# Recognition of a DUF192 protein by a helical minibinder

The target, a DUF192 domain-containing protein from Anaerosolibacter: MLKNITTGEMLVHKLEHADTPAKAVQGLLGRSRIEDNYAMIIYHCQSIHTWYMKFSIDVIFLDPYKRVLCIVKNMAPWRYIGYIKGSEYAIESKVNSFSSRIAIGDQLAW

The starting binder, 94 residues long: GKEDFDKMLKEFKKFLKEHHPEYGDLLDEFIEEIEKSDDKKFMLKKAKELLAKMYGDDSEEYVKIAEKLMKEYKKEKGSKEDLIELMMALLIPN

The predicted pose of the binder on its target:
């Protein structure tokens, strides 16, 4: 479960963990959509691409302490973002799932 | 588009040389090698060699990802640009 500790809000219940390099490279590739109540957490991640994606996503970068560093809303397919200095995690979600319920500096937990 | 791809490739290579220089050198070598021939079997052999150099024993998993993407996007008759793009997608997280 993904929580915003700073606000006390529950964000999403279903988490997928990309905690190996192969899982991180696979990411959301091959999917036609994801649910509102879902996010993928990519570990050890400072950059994200959306090449070959079939839908837009929101991307949230976090530091090692799980504080929000950067919020990328509505990242379209065939884009690239990086290098996000200080990032340790990237969280991918459906556009407008929870990005309006977090702010830079918020502490997240899972 | 194609114009976006050329810009993206230039920027991505700068990123790789700065933050992942080992991957940047391997990508440059790959691009240089596949420019030597238009033979599809040769280019695919070089792509698999790139993945093996980067991921070692795990490279087969990445080859499977690449093969799925090629089939899904109908790039089995793809250009050198298509193959370069595919290799770039396997170098950083999605």
């Amino acid at each position: 479960m993904l929580k915003n500790i700073t606000t006390g809000e529950m964000l999403v219940h279903k988490l997928e963990h990309a905690d190996t390099p192969a899982k991180a490279v696979q990411g959301l590739l091959g999917r036609s959509r994801i649910e509102d109540n879902y996010a993928m957490i990519i570990y050890h991640c400072q950059s994200i691409h959306t090449w070959y994606m079939k839908f837009s996503i929101d991307v949230i970068f976090l530091d090692p302490y799980k504080r929000v560093l950067c919020i990328v809303k509505n990242m379209a397919p065939w884009r690239y973002i990086g290098y996000i200095k200080g990032s340790e995690y990237a969280i991918e979600s459906k556009v407008n799932s929870f990005s309006s319920r977090i702010a830079i500096g918020d502490q997240l937990a899972w | 588009g194609k114009e976006d791809f050329d810009k993206m490739l230039k920027e991505f290579k700068k990123f790789l040389k700065e933050h992942h220089p080992e991957y940047g050198d391997l990508l440059d070598e790959f691009i240089e090698e596949i420019e030597k021939s238009d033979d599809k079997k040769f280019m695919l052999k070089k792509a698999k060699e790139l993945l093996a150099k980067m991921y070692g024993d795990d490279s087969e998993e990445y080859v499977k990802i690449a093969e799925k993407l090629m089939k899904e996007y109908k790039k089995e008759k793809g250009s050198k640009e298509d193959l370069i793009e595919l290799m770039m997608a396997l170098l950083i997280p999605n």

The site had three parts. A short target helix, Pro21 to Gln26, faced binder helix 4. An aromatic surface formed by target Trp51, Tyr52, Trp78, Tyr80 and Tyr83 met binder helices 1 and 5. The binder's tail, Ile92 to Asn94, lay against target His49 and the loop from Gly27 to Leu29.

All structures and effects on binding described here were computed rather than measured, and may be mistaken. A script made each mutant from the best design up to that point, called the parent sequence. Residues belong to the binder unless marked as the target's.

## The target's aromatic surface

The first mutant combined H19N, L69E and I92L. His19 had rested on target Tyr83, Leu69 on target Leu29 and Tyr52, and Ile92 on target His49 and Tyr80. Together the changes were predicted to diminish binding greatly. The model could not place this binder reliably, so no new contacts could be read. A carboxylate beside target Leu29 may have been costly, but its effect could not be separated from the others.

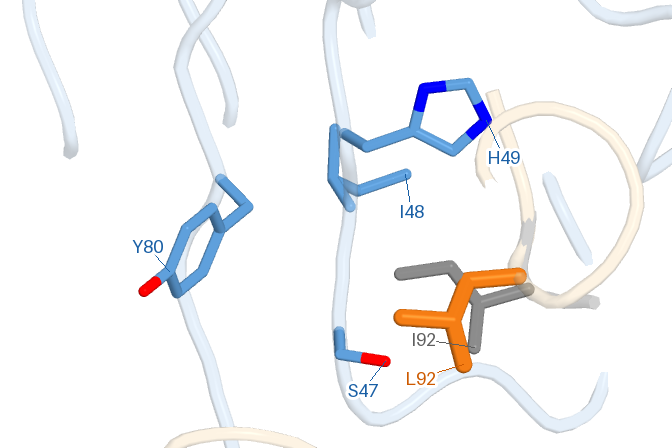
The I92L change beside target Ser47, Ile48, His49 and Tyr80, with the old side chain in gray, the new one in orange and target residues in blue. Throughout, dashed lines are the polar contacts of just the one model drawn; the discussion ignores those that don't recur across predictions.

F12R replaced a ring in helix 1 that lay against target Trp51 and Tyr80. This was expected to reduce affinity sharply. Arg12 only grazed target His49 and Tyr80, and Met88 lost its contact with target Trp51. A flexible, charged side chain was probably a poor substitute for a flat, nonpolar face against two aromatic rings.

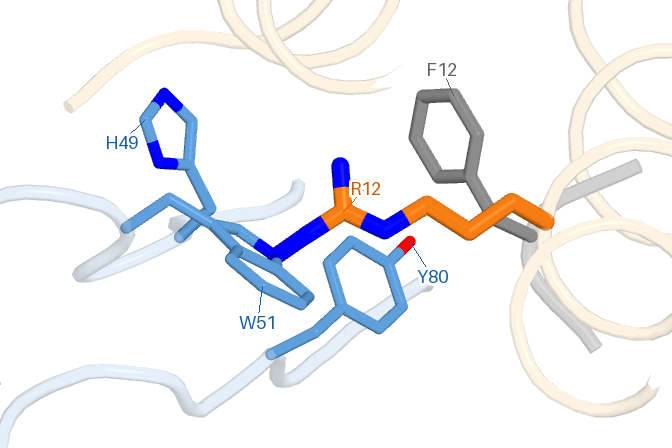
The F12R change with target His49, Trp51 and Tyr80.

A89Y enlarged a helix 5 residue that touched target Tyr52 and hydrogen-bonded through its backbone to target His49. By the model, the mutant was far less likely to bind. Tyr89 kept that bond, reached target Trp51 and bonded to the backbone of target Val25. However, Phe12 left target Tyr80, and Glu72 lost its salt bridge to target Lys54. The bulky ring may have disturbed a close fit even as it added contacts.

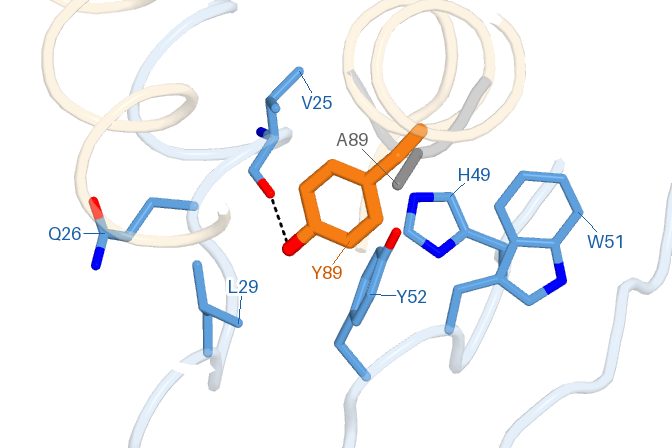
The A89Y change among target Val25, His49, Trp51 and Tyr52.

## The target helix and the loop beside it

L51V, E61D and Y62V came together. Leu51 had no lasting contact with the target, Glu61 touched target Ala22, and Tyr62 covered target Ala22 and Val25 while bonding to the Ala22 backbone. The mutant was predicted to bind more tightly and became the parent sequence. Val62 still met target Ala22, without the hydrogen bond, and Asp61 hardly reached it. Meanwhile, Tyr55 settled onto target Pro21 and Val25, and Ile65 also gained target Val25. Smaller side chains may have let their neighbors approach the target helix, though no single change could be credited.

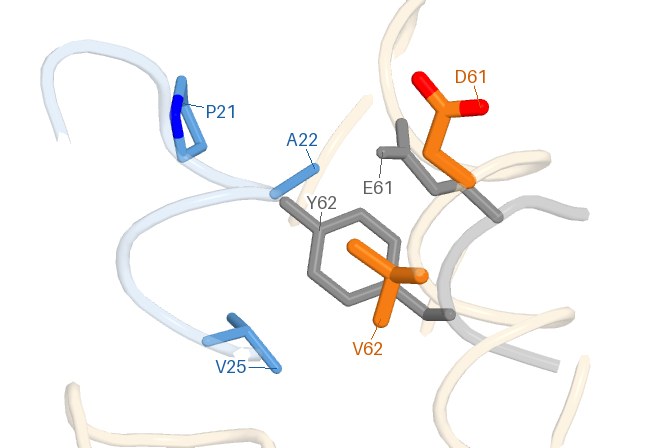
The Y62V and E61D changes facing target Pro21, Ala22 and Val25.

The next mutant carried E85I, M88L and N94Q. Glu85 had hydrogen-bonded to target Tyr52, Met88 had leaned on target Trp51, and Asn94 had bonded to the target backbone at Ala24, Leu28, Leu29 and His49. A large loss of affinity was expected. Ile85 and Leu88 both met target Trp51, but Gln94 retained only a glancing contact with target Ala24, and Tyr73 parted from target Tyr52. The loss of the tail's hydrogen bonds was a plausible cause.

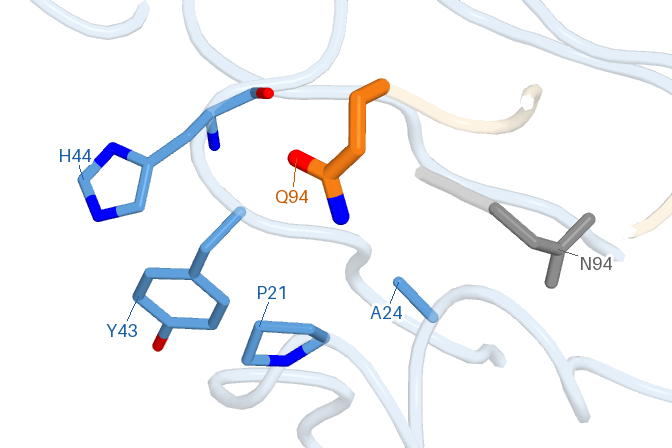
The N94Q change near target Pro21, Ala24, Tyr43 and His44, with the old binder laid onto the new pose.

H20Y, Y55A and N94F altered three separate contacts: His20 with target Tyr83, Tyr55 with target Pro21 and Val25, and Asn94 with the target loop and His49. The model rated this mutant much less likely to bind and gave it no dependable pose. A phenyl ring cannot replace an amide's hydrogen bonds, and alanine offers little packing surface, but the responsible change remained unknown.

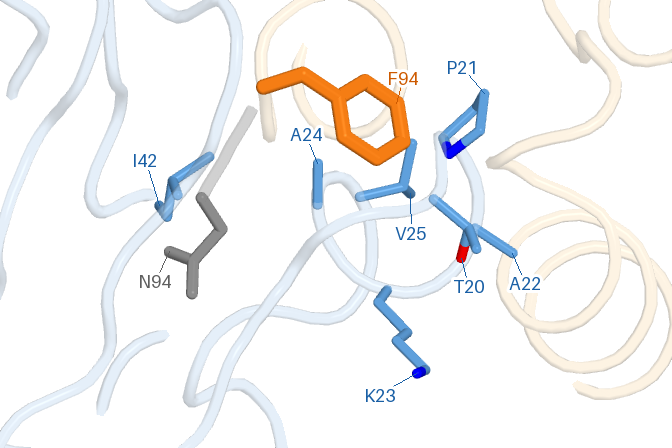
The N94F change near target Pro21, Ala24, Val25 and Ile42, with the mutant laid onto the earlier design's pose.

Another mutant joined H19N, I65V and E85M. In the parent, His19 touched target Tyr83, Ile65 met target Val25 and Gln26, and Glu85 bonded to target Tyr52. The set was predicted to boost binding, and all three changes were carried forward. Asn19 stayed on target Tyr83, Val65 added target Ala22, and Met85 spread across target Trp51, Tyr52 and Trp78. A pliable, nonpolar methionine may have suited those rings better than a carboxylate, although it was not tested alone.

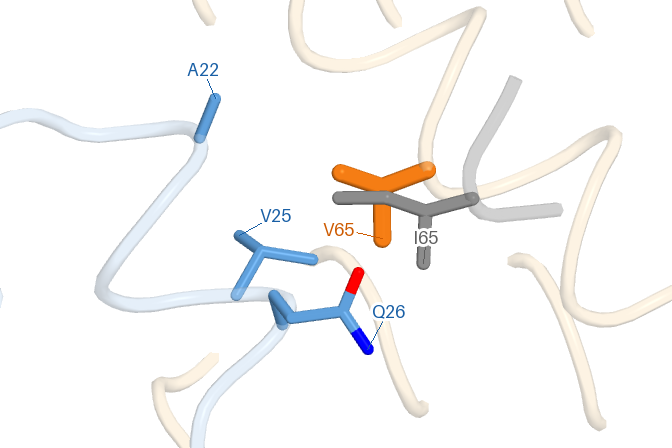
The I65V change against target Ala22, Val25 and Gln26.

Y55I exchanged the helix 3 tyrosine that rested on target Pro21. The mutant was predicted to bind far more weakly. No trustworthy arrangement of the complex emerged, so contacts could not explain the result. Aromatic rings often stack well on proline, and a branched isoleucine may have failed to reproduce that fit.

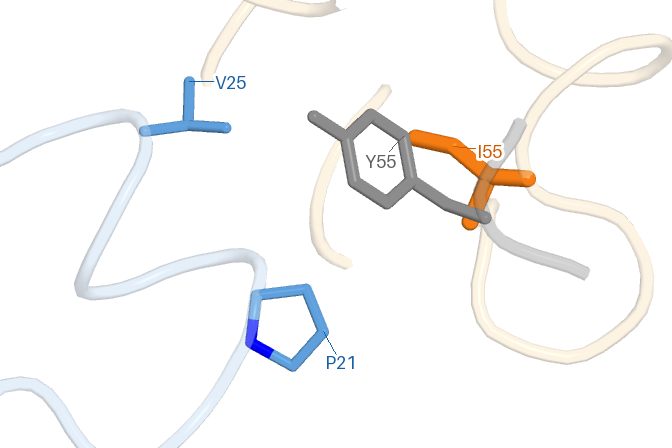
The Y55I change beside target Pro21 and Val25.

## Target Trp51 and the supporting binder helices

M88V shortened a side chain that lay on target Trp51. The change was expected to reduce affinity markedly. Val88 still touched the indole, while Phe15 gained target Ile81 and the salt bridge from Glu72 to target Lys54 disappeared. These shifts explained little, but a long, unbranched methionine may have covered the ring more fully.

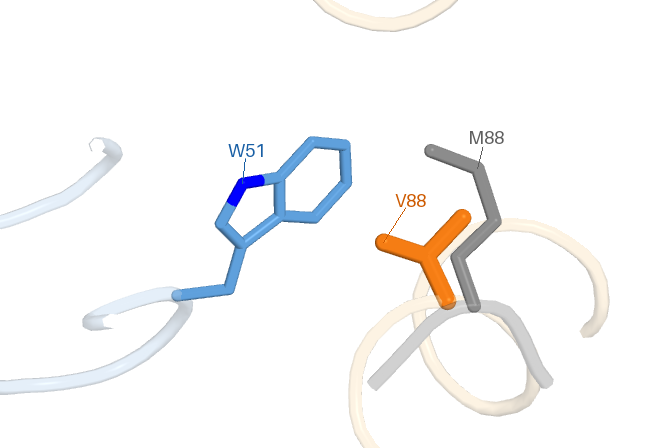
The M88V change next to target Trp51.

L50A trimmed a helix 3 residue with no persistent target contact. Predicted binding was essentially unchanged, and the parent sequence was kept. Ala50 also stayed clear of the target. A few contacts shifted elsewhere, but this position apparently contributed little to recognition.

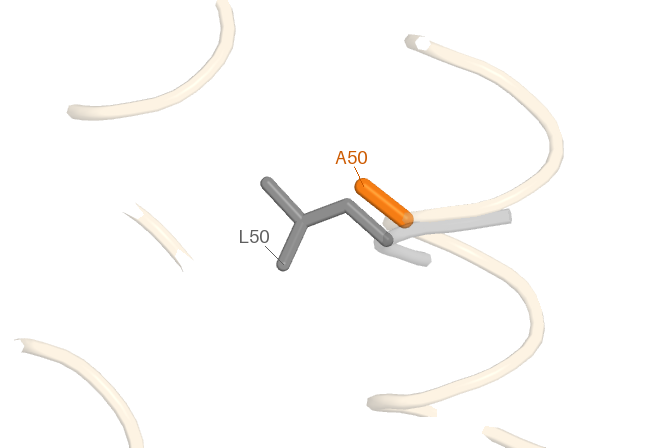
The L50A change, with no target residue close enough to be drawn.

G1S, F12A and E32D were made together. Of the original residues only Phe12 engaged the target, at Trp51 and Tyr80. By the model, binding became far less likely. None of the new residues held a steady target contact, and Phe15 and His20 lost target Gly82 and Tyr83, respectively. Removal of the ring was the likeliest cause, in keeping with F12R.

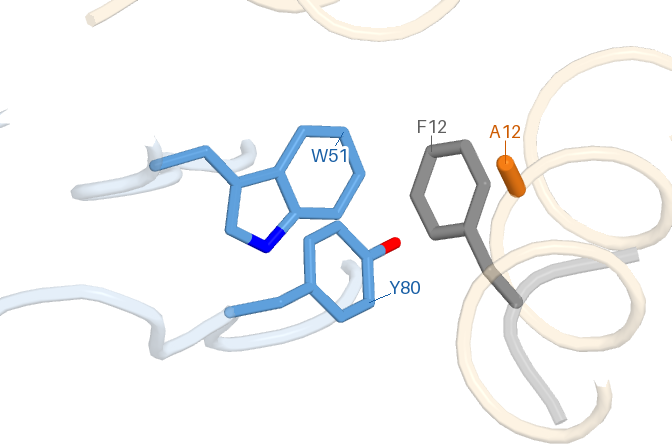
The F12A change with target Trp51 and Tyr80.

F12A was then combined with H20Y and N94Q. Phe12 had met target Trp51 and Tyr80, His20 had bonded to target Ser47 and touched target Tyr83, and Asn94 had held the target loop. The combination was predicted to diminish binding severely. Ala12 lost contact, and Gln94 bonded to target Ala24, His49 and Trp51 but not to target Leu28 or Leu29. Tyr20 appeared at target Pro21, in another part of the site, suggesting that the binder had shifted substantially.

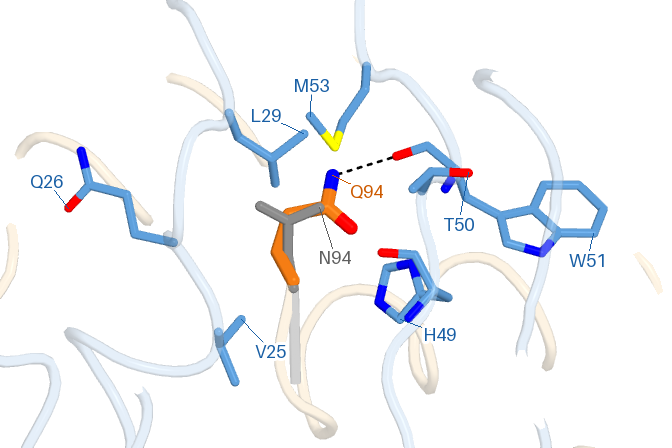
The N94Q change among target Gln26, Leu29, His49, Trp51 and Met53.

## The rim at target Ser47 and Tyr83

H20Y was also made alone, replacing the loop histidine that bonded to target Ser47 and touched target Tyr83. It was expected to enhance affinity and entered the parent sequence. Tyr20 preserved both interactions and added packing against target Ser47, although Glu72 lost its salt bridge. The larger ring probably covered more of the rim while still offering a polar group. This suggested that the earlier mutants containing H20Y had suffered from their other changes.

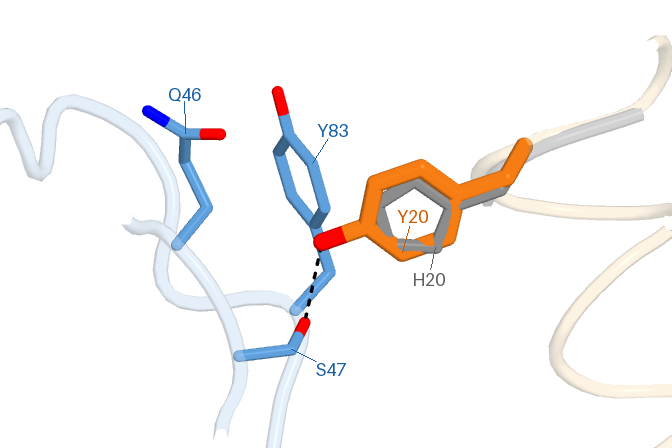
The H20Y change beside target Gln46, Ser47 and Tyr83.

F15W, L90R and I92L followed. Phe15 had spanned target Tyr80, Gly82 and Tyr83, Leu90 had brushed target Val25, and Ile92 had lain along target Ser47, Ile48 and His49. Much weaker binding was predicted. Trp15 kept only target Tyr83, Arg90 remained marginal, and Leu92 merely skimmed target Val25 and His49. The replacements at 15 and 92 were still hydrophobic, so shape may have mattered there, though the new charge could also have contributed.

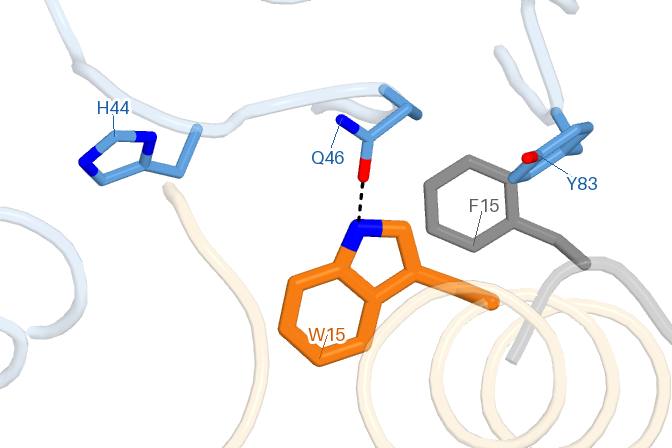
The F15W change near target His44, Gln46 and Tyr83, with the old binder laid onto the new pose.

In the mutant with Y20N, D58E and E72D, the original residues had engaged target Ser47 and Tyr83, touched target Pro21, and grazed target Gly30, respectively. The changes were expected to reduce affinity. Glu58 stayed on target Pro21, whereas Asn20 and Asp72 made no lasting contacts. Asparagine was probably too small to bridge the rim as histidine and tyrosine had.

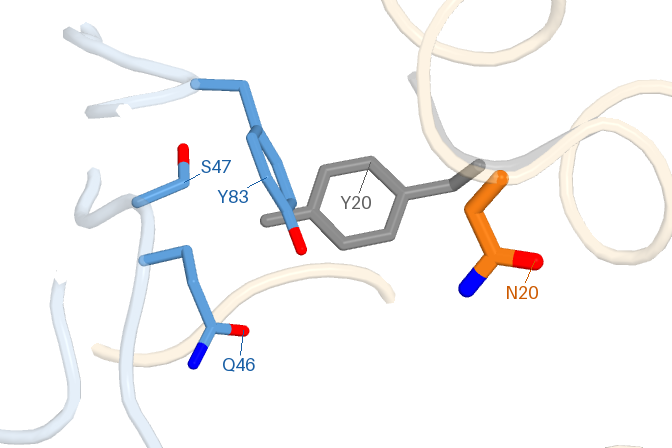
The Y20N change with target Gln46, Ser47 and Tyr83.

## Binder helix 1 against target Trp51 and Tyr80

F12L, K68R and L69K changed the ring on target Trp51 and Tyr80, a lysine just reaching target Gln26, and a leucine on target Leu29. The model found the mutant far less likely to bind. Each new residue kept the same partners, so the contacts gave no clear explanation. Leu12 lacked an aromatic face and Lys69 brought charge to a nonpolar contact, and either might have been costly.

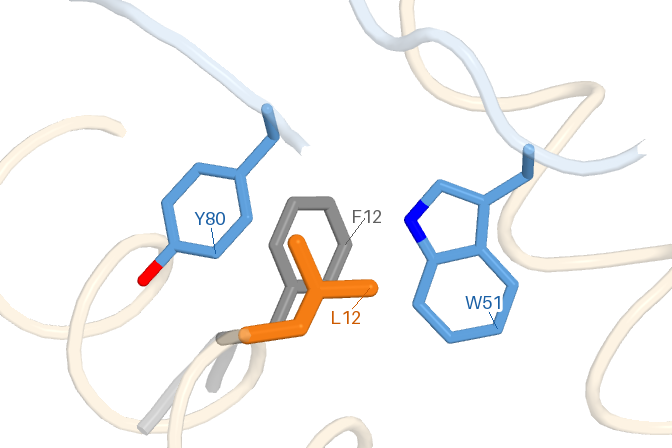
The F12L change against target Trp51 and Tyr80.

M8F put a ring in place of a methionine that touched target Trp51. Affinity was expected to stay about the same, and the change was not retained. Phe8 reached target Tyr80 as well as Trp51, and Glu72 regained its salt bridge. Either large nonpolar residue seemed adequate here, and the extra contacts brought no evident benefit.

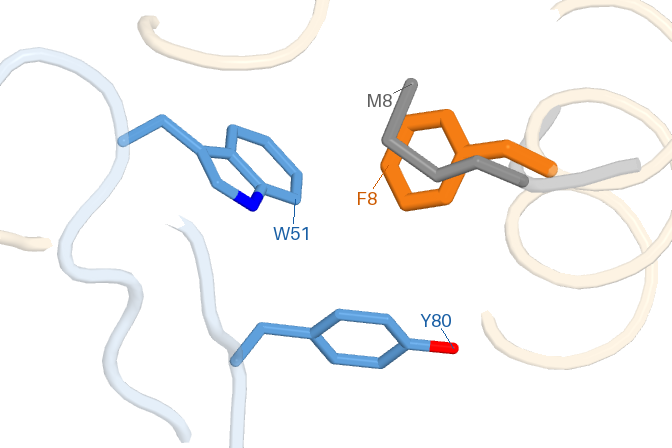
The M8F change beside target Trp51 and Tyr80.

F12A, M88I and N94Q were tried as a group. Phe12 and Met88 had shared target Trp51, Phe12 had also met target Tyr80, and Asn94 had bonded to the target loop and His49. The group was predicted to diminish binding greatly. Ala12 and Ile88 still touched target Trp51, but Ala12 missed target Tyr80. Gln94 kept the bonds to target Ala24 and Leu28 and lost those to target Leu29 and His49. Its extra methylene may have misplaced the amide, compounding the loss of the ring.

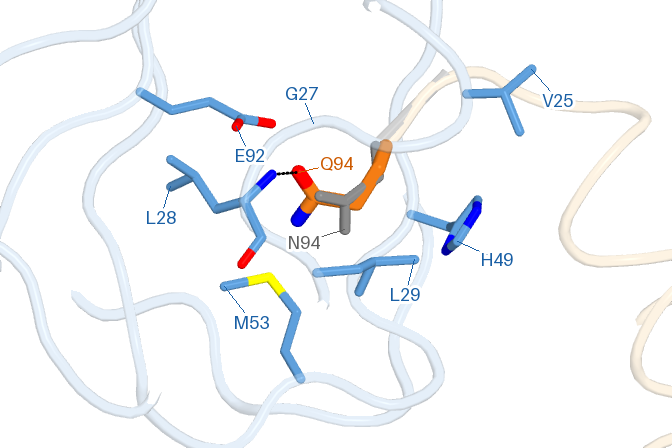
The N94Q change among target Gly27, Leu28, Leu29, His49 and Met53.

F12A was made by itself, at the same contact with target Trp51 and Tyr80. The mutant was predicted to bind much more weakly. Ala12 retained only target Trp51, and new contacts from Phe15 and Ile92 evidently did not compensate. This change alone therefore sufficed for a large predicted loss, probably because a methyl group could not span the two rings.

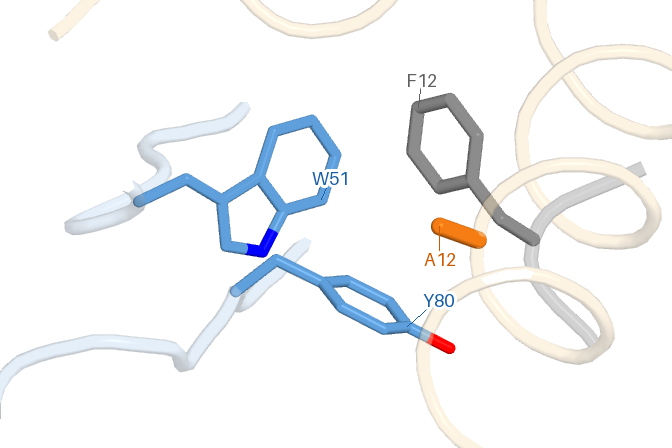
The F12A change facing target Trp51 and Tyr80.

## The interface as a whole

The best design carried H19N, H20Y, L51V, E61D, Y62V, I65V and E85M. It was predicted to bind far more tightly than the starting binder, with a confidently modelled interface.

Its sequence: GKEDFDKMLKEFKKFLKENYPEYGDLLDEFIEEIEKSDDKKFMLKKAKELVAKMYGDDSEDVVKVAEKLMKEYKKEKGSKEDLIMLMMALLIPN

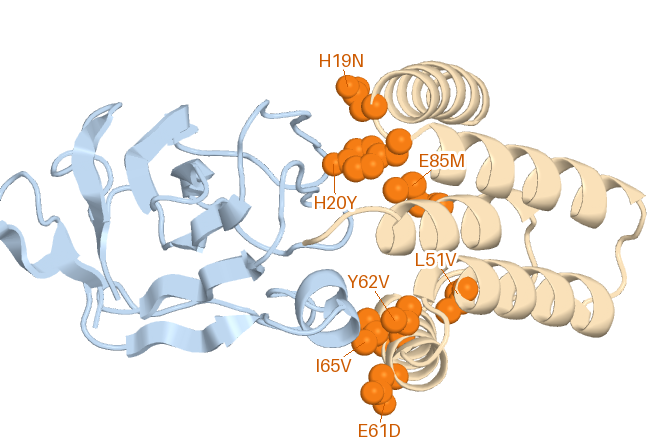
The whole final complex, with the target in pale blue, the binder in pale orange and the side chains that differ from the start as orange spheres.

The predictions favored nonpolar cover for the target's aromatic surface. The clearest cases were Phe12 across target Trp51 and Tyr80, an unbranched Met88 on target Trp51, and a small Ala89 beside target Tyr52. Position 8 accepted methionine or phenylalanine. Support for Phe15 and Met85, and for Leu69 on target Leu29, came only from grouped changes. At the rim, the model preferred Tyr20, a ring able to hydrogen-bond to target Ser47 while touching target Tyr83.

Against the target helix, the predictions favored an aromatic Tyr55 and, within combinations, compact valines at 62 and 65. The preferred tail remained Ile92, Pro93 and Asn94, whose short amide bonded to the target backbone. Every mutant that replaced Ile92 or Asn94 fared poorly, though always alongside other changes.

By the model, the changes to avoid were removing the ring at 12 or 55, putting a short branched residue at 88 and adding bulk at 89, and, less certainly, placing charge at 69 or enlarging residue 94.